The target is a bacterial glutaredoxin domain-containing protein.

Target sequence: MAETEIVTAEGCVHCENAKKYLNEKGISYTEKPFDKMTDTELGNLVDRLGQDFGNRVGFPIICNTKTNKCVIGNDPAGIDEVVKG

Starting nanobody, numbered sequentially along the chain: QVQLQESGGGLVQAGGSLRLSCAASGSTLRKYNVGWYRQAPGKEREFVAGIVLRVLLIYADSVKGRFTISRDNAKNTVYLQMNSLKPEDTAVYYCAVLKFSGPGDIKDPDDPYLYWGQGTQVTVSS

Computed backbone of the complex, before any changes:
Amino acid sequence: MAETEIVTAEGCVHCENAKKYLNEKGISYTEKPFDKMTDTELGNLVDRLGQDFGNRVGFPIICNTKTNKCVIGNDPAGIDEVVKG
Amino acid sequence: QVQLQESGGGLVQAGGSLRLSCAASGSTLRKYNVGWYRQAPGKEREFVAGIVLRVLLIYADSVKGRFTISRDNAKNTVYLQMNSLKPEDTAVYYCAVLKFSGPGDIKDPDDPYLYWGQGTQVTVSS
């Protein structure tokens, strides 16, 4: 399992652009489509994100599974920090 | 294309209760963040309650403890249970979904990715 996860939504242009960015950087990742995730998995994701993100959830959500750091959106600087660990 | 229809509004005495329903067709509600909003006469539309990532329930401060949002996936329907109603709760109530094609803020009624229902009137008499 890759240390980087990307949570995506159907029809999400920003999700496709973030995957392209990760591929260009040679970073392995596991894609998790939001509508295929269980409620337990989504509860864990909400806990990682913290309460400050609860009403501003957008996609993609990119997380490091070792550090539990996440970034929301196609934000190259934020993605670099998350994947760095 | 998702289509939304609200129902359950009406006239109720202060202190009473109503349950609003928002039935969806054309798509399943589990794909969206979902919210309830309201607009009183002469006021801007405001956020009331929402379900984010299917599991996080959020409420405006003015309704916490009195209103409960819930969903029934089998019926593709979201509910707003409104208890201890006050005359200040008088408004047209709307449900909406936030499409995931870009970043969005379910608390912002002006978010361009919100898809709106038709609305249902709630009137609370003193």

All structures and binding effects described here come from computation, not from laboratory measurement.

Round 1. What does L53I+I106P, in the binder's CDR2 and CDR3, do to binding?

Prediction: The modelled interaction gets weaker. Ile53 reaches the same target residues as leucine: Phe34, Val46, Val57 and Phe59. Pro106, however, loses isoleucine's packing and backbone hydrogen bond with target Asn55. Proline has no backbone NH to donate, which may matter, though the mutations are not tested separately. The starting design remains the baseline.

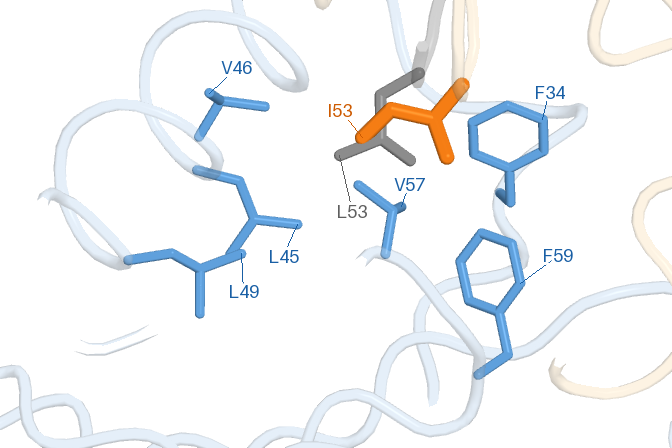
L53I near target Phe34, Val46, Val57 and Phe59, with the old side chain in gray, the new one in orange and target residues in blue. These views use one predicted model apiece and draw its polar contacts as dashes; the discussion ignores those that don't recur across predictions.

Round 2. How does F100D+G104I, both in CDR3, compare with the start?

Prediction: It brings a predicted gain. Asp100 gives up phenylalanine's contacts with target Ala9, Phe34 and Phe59, and only grazes Gly11 and Cys12. Ile104 rests against target Val57 and forms a backbone hydrogen bond with it, where glycine hardly made contact. That anchor could outweigh the lost ring, but neither mutation can be credited alone. Both enter the baseline.

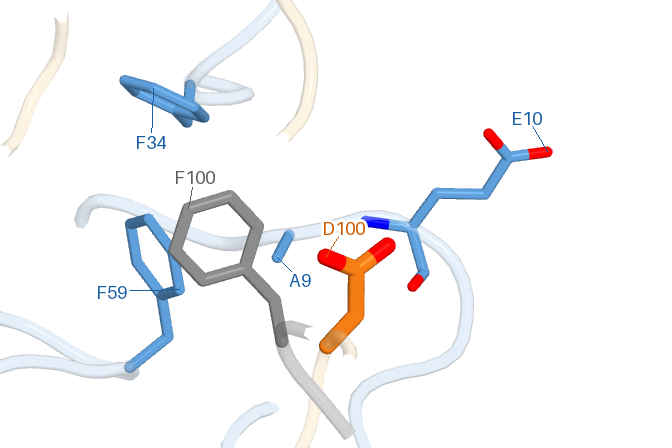
F100D beside target Ala9, Glu10, Phe34 and Phe59.

Round 3. What follows from P103Y+I104T, at adjacent CDR3 positions?

Prediction: Predicted affinity decreases. Tyr103 adds a hydrogen bond to target Arg56 but loses proline's contact with Gly73. The smaller, polar Thr104 keeps the backbone bond to target Val57 without the packing, and binder Ile106 lets go of target Asn55. The new bond apparently cannot repay these losses, and the baseline stands.

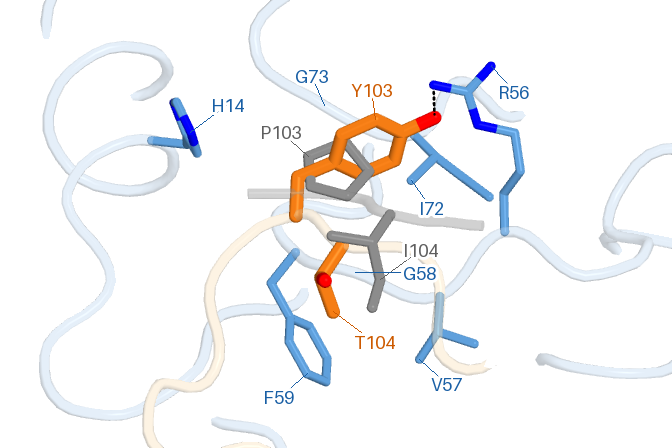
P103Y+I104T with target Arg56, Val57, Ile72 and Gly73.

Round 4. Does L56K, which puts a positive charge into CDR2, change binding?

Prediction: The mutation is expected to help. Lys56 lies against target Val46 as leucine did, plausibly through the hydrocarbon part of its side chain. The only other change is that binder Pro103 loses contact with target Arg56, so the contacts do not explain the gain. Lys56 is carried forward.

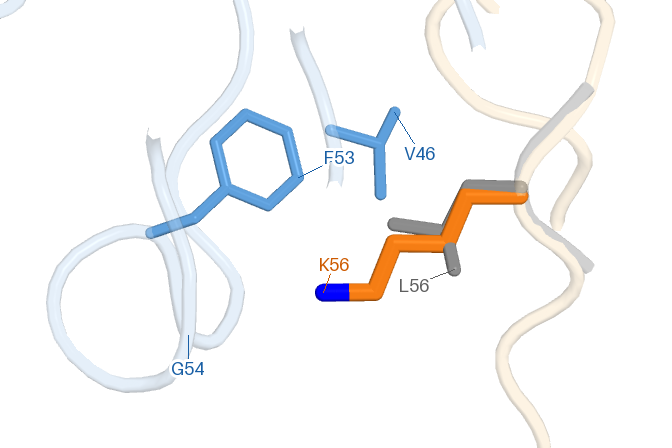
L56K near target Val46, Phe53 and Gly54.

Round 5. What is the effect of placing an imidazole ring in CDR3 with S101H?

Prediction: Modelled binding stays about the same. His101 retains serine's packing and backbone hydrogen bond with target Phe59, while trading contact with Cys12 for Ala9. This looks like an even exchange, and the baseline keeps serine.

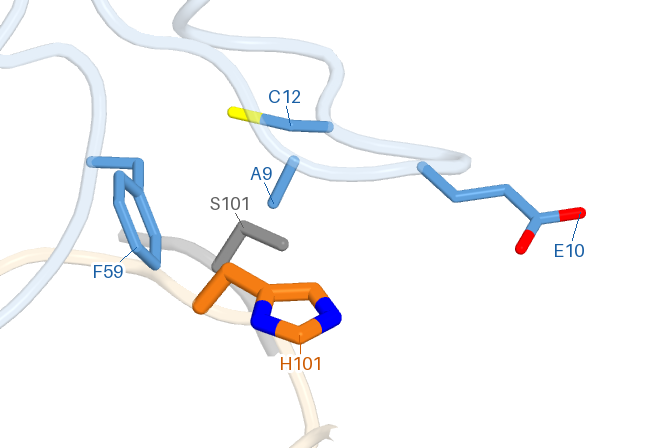
S101H among target Ala9, Glu10, Cys12 and Phe59.

Round 6. How does the binder fare with N33T+D105Q, in CDR1 and CDR3?

Prediction: The pair is predicted to diminish binding. Thr33 settles against target Val57, which asparagine only brushed. Gln105, like aspartate, makes marginal contact with target Asn55 and Arg56. Removing a negative charge near that arginine might cost something, but the contacts offer no clear explanation. Neither mutation is kept.

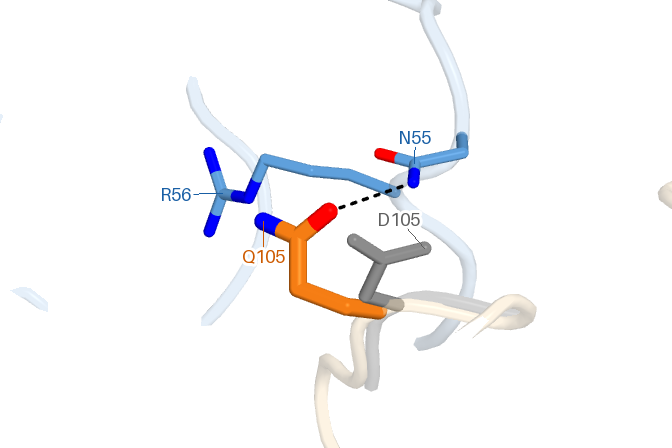
D105Q next to target Asn55 and Arg56.

Round 7. What happens when G102A+P103L replaces the glycine and proline in CDR3?

Prediction: The result is a predicted loss. Ala102, like glycine, only skims the target around His14, Val57 and Gly58. Leu103 keeps target Ile72 and exchanges Gly73 for Arg56 and Val57. Glycine permits unusual backbone angles and proline restricts them, so the original pair may shape this loop better. The baseline is unchanged.

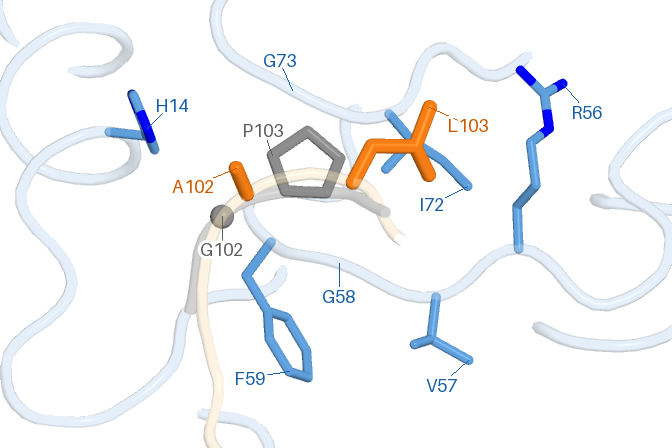
G102A+P103L near target His14, Arg56, Val57 and Ile72.

Round 8. How does an aromatic ring at CDR2 position 54, R54Y, compare with arginine?

Prediction: Predicted affinity decreases sharply. Arg54 forms a salt bridge with target Asp39, hydrogen-bonds to the backbone of Phe34 and Met37, and lies against Phe34 and Leu42. Tyrosine merely touches Asp39 and Leu42. Binder Arg30 takes up bonds to target Asp39 and Met37, but this seems a poor substitute for the original network. Arg54 stays.

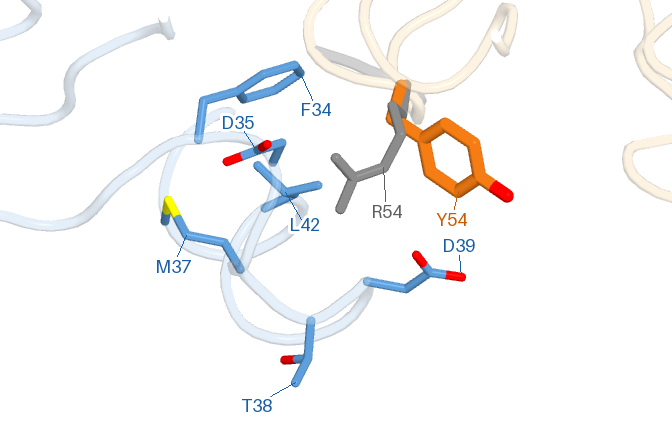
R54Y with target Phe34, Met37, Asp39 and Leu42.

Round 9. What does V55Y, a larger side chain in CDR2, do?

Prediction: The modelled interaction gets much weaker. Val55 sits against Asp39 and Leu42 on a target helix, whereas tyrosine only grazes Gly43 and Val46. Binder Lys56 also loses target Val46, although binder Arg30 gains a salt bridge with target Asp39. The ring is probably too bulky for this spot, and valine is retained.

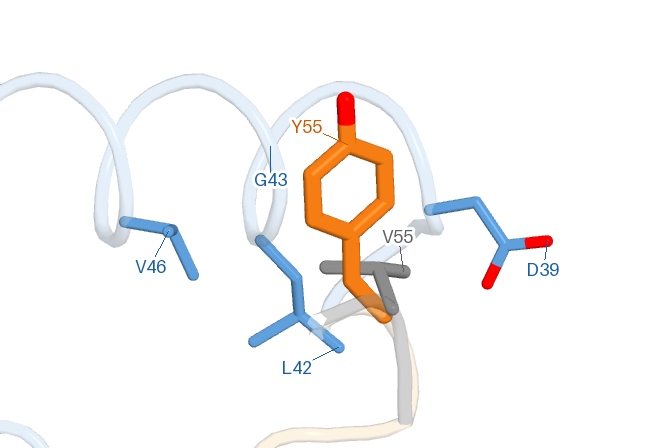
V55Y beside target Asp39, Leu42, Gly43 and Val46.

Round 10. How does an amide side chain in CDR3, introduced by S101N, affect binding?

Prediction: It is predicted to boost binding. Asn101 leaves serine's partners, target Cys12 and Phe59, to hydrogen-bond with the backbone of Val13 and His14 and rest against His14. Binder Asp100 now touches target Ala9 and makes a backbone bond with Phe59, while binder Gly102 bonds to target His14. An amide suits exposed backbone groups at the start of a helix, which likely explains the gain. Asn101 joins the baseline.

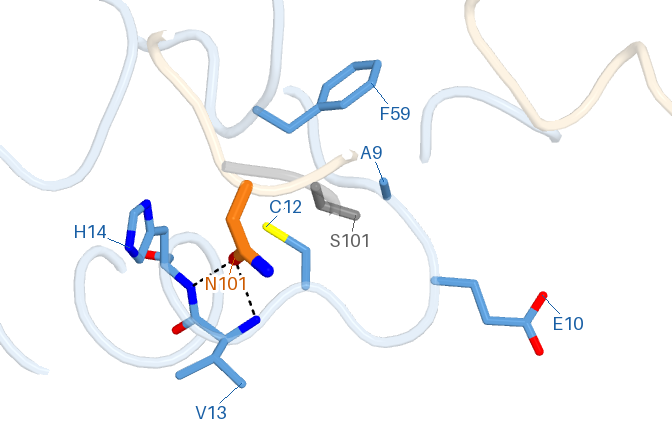
S101N with target Cys12, Val13, His14 and Phe59.

Round 11. What comes of L57T+D100G, in CDR2 and CDR3?

Prediction: This combination is expected to hurt. Binder position 57 has no stable target contact as either leucine or threonine. Gly100 loses aspartate's hold on target Ala9 and Phe59, and binder Asn101 detaches from target Val13 and His14. Extra flexibility may unsettle the loop, though an indirect effect of Thr57 is possible. Both are discarded.

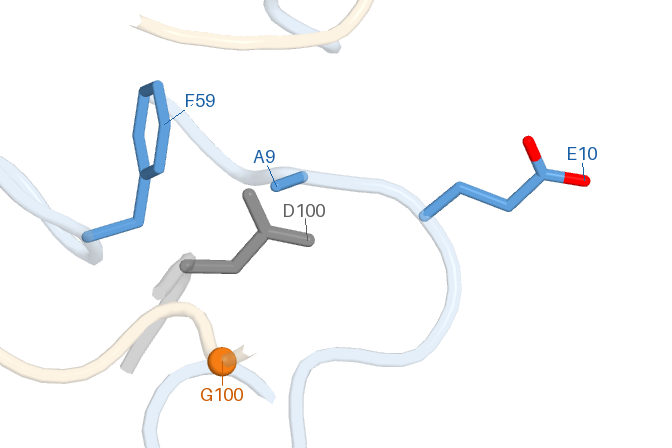
D100G near target Ala9, Glu10 and Phe59.

Round 12. How does L53K+G102T, again spanning CDR2 and CDR3, fare against the baseline?

Prediction: It gives a large predicted loss. Leu53 nestles among target Phe34, Leu45, Val46, Phe59 and Ile61. Lysine keeps only Val46 of these, reaching instead to Leu49 and the backbone of Arg56. Thr102 touches target His14 but lacks glycine's backbone bonds to His14 and Phe59, and the salt bridge from binder Lys31 to target Glu10 disappears. A charge in a hydrophobic pocket is a plausible cause, but either mutation could contribute. The baseline holds.

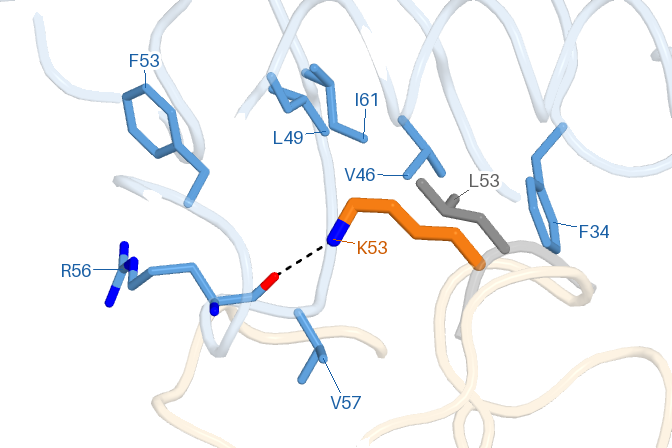
L53K with target Phe34, Val46, Leu49, Arg56 and Ile61.

Round 13. What does phenylalanine do at CDR2 position 54, as R54F?

Prediction: Modelled binding becomes far weaker. The complex cannot be placed reliably, so no new contacts can be described. Phenylalanine has neither a charge for target Asp39 nor side-chain donors for the backbone of Phe34 and Met37. Together with R54Y, this suggests that the site needs arginine's polar end, and Arg54 remains.

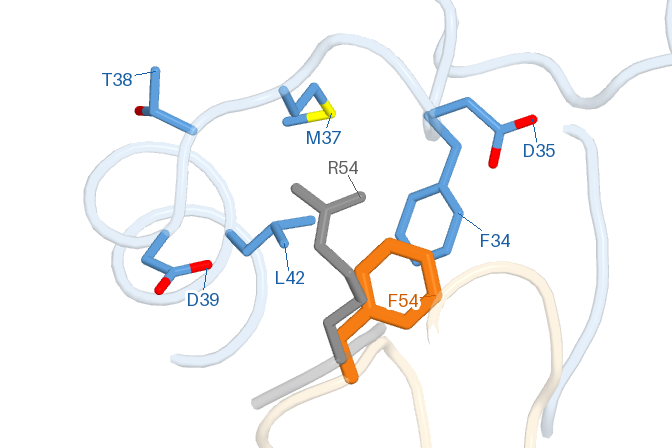
R54F near target Phe34, Met37, Asp39 and Leu42.

Round 14. What if D100F+N101S restores the starting residues at these CDR3 positions?

Prediction: Predicted affinity decreases greatly. Phe100 finds no lasting contact, whereas aspartate engaged target Ala9 and Phe59. Ser101 regains its backbone bond to target Phe59, but asparagine's bonds to Val13 and His14 are gone, as is the bond from binder Gly102 to target His14. The altered loop apparently no longer seats the ring as the starting design did. Asp100 and Asn101 stay.

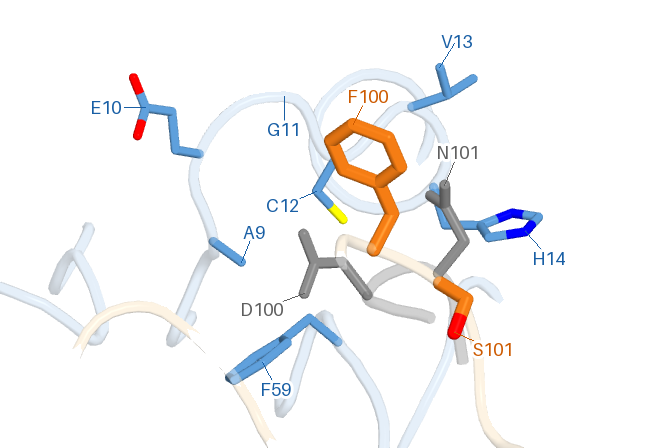
D100F+N101S among target Ala9, Val13, His14 and Phe59.

Round 15. How does I104M, an exchange of hydrophobic residues in CDR3, turn out?

Prediction: The modelled interaction gets weaker. Met104 preserves both the packing and the backbone bond with target Val57, yet binder Asn101 loses its hydrogen bonds to target Val13 and His14. Branched isoleucine may brace the loop better than flexible methionine, and it stays in the baseline.

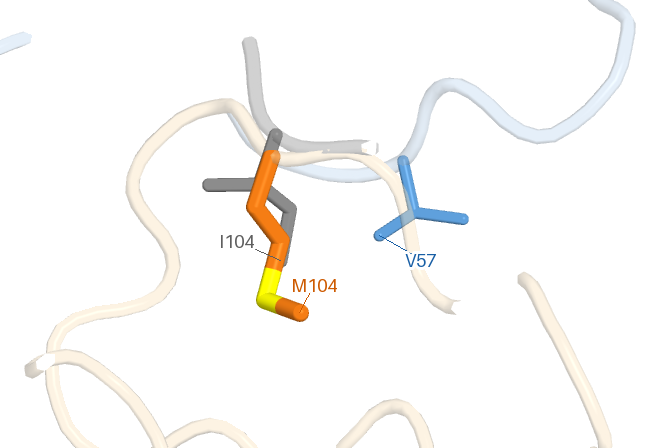
I104M beside target Val57.

Round 16. What is the effect of I106Y, farther along CDR3?

Prediction: It is expected to hurt substantially. Tyr106 keeps isoleucine's packing and backbone bond with target Asn55 and adds contact with Val57. Elsewhere, hydrogen bonds vanish from binder Lys56 to target Gly54, from binder Asp100 to target Phe59, and from binder Asn101 to target Val13. Fitting the ring may displace the loops, so isoleucine is kept.

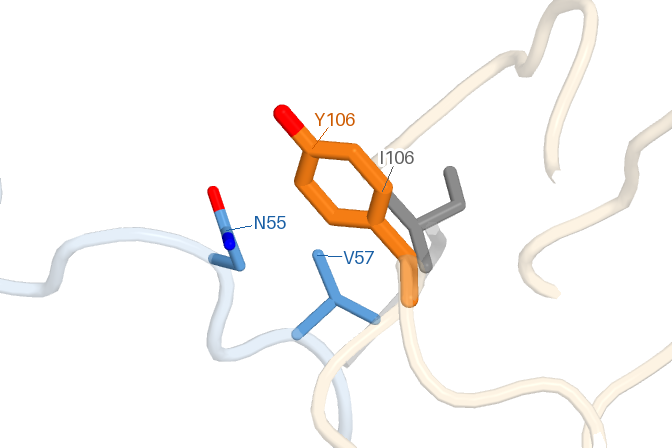
I106Y with target Asn55 and Val57.

Round 17. How does P103T, a small polar residue in CDR3, affect the complex?

Prediction: It is predicted to diminish binding strongly. Thr103 keeps proline's contact with target Ile72 but not Arg56. Binder Asp100 loses its backbone bond to target Phe59, and binder Asn101 comes away from target His14. Proline's rigidity probably helps position these neighbours, consistent with the predicted losses for the pairs containing Tyr103 or Leu103. The baseline keeps proline.

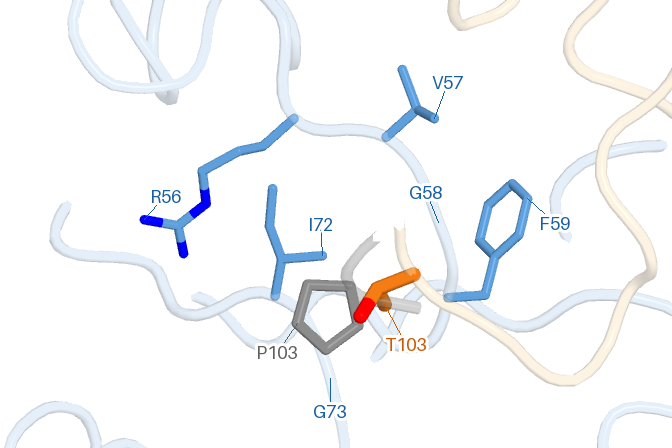
P103T near target Arg56, Phe59, Ile72 and Gly73.

The best design overall is the round 10 baseline, carrying L56K+F100D+S101N+G104I. Its predicted binding is far stronger than that of the start, and its interface is modelled with confidence.

Final sequence: QVQLQESGGGLVQAGGSLRLSCAASGSTLRKYNVGWYRQAPGKEREFVAGIVLRVKLIYADSVKGRFTISRDNAKNTVYLQMNSLKPEDTAVYYCAVLKDNGPIDIKDPDDPYLYWGQGTQVTVSS

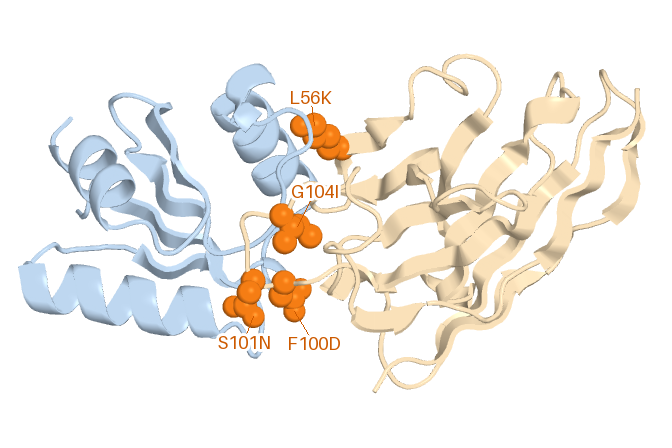
The whole final complex, with the target in pale blue, the binder in pale orange and the side chains that differ from the start as orange spheres.

Against this target, the predictions favor a CDR2 that combines hydrophobic fit with a charged anchor. Binder Leu53 fills the pocket around target Phe34, Val46 and Phe59, while Arg54 pairs with target Asp39 and the nearby backbone. Position 55 suits a compact valine against target Leu42, and position 56 prefers lysine to leucine beside target Val46. From CDR1, Lys31 supplies a salt bridge to target Glu10.

In CDR3, they favor a loop shaped to hydrogen-bond with the target's backbone. Binder Asp100 and Gly102 meet target Phe59, and the amide of Asn101 suits target Val13 and His14. Rigid Pro103 rests against target Arg56 and Ile72, and the branched Ile104 and Ile106 hold target Val57 and Asn55, respectively.

The clearest things to avoid are aromatic rings at binder positions 54, 55 and 106, and replacements for Pro103 or Ile104. Lysine at 53, threonine at 102 and proline at 106 are also suspect, though each appears only in a pair. Above all, the predictions favor side chains that preserve their neighbours' hydrogen bonds, since a mutation can keep its own contacts and still weaken the modelled interface.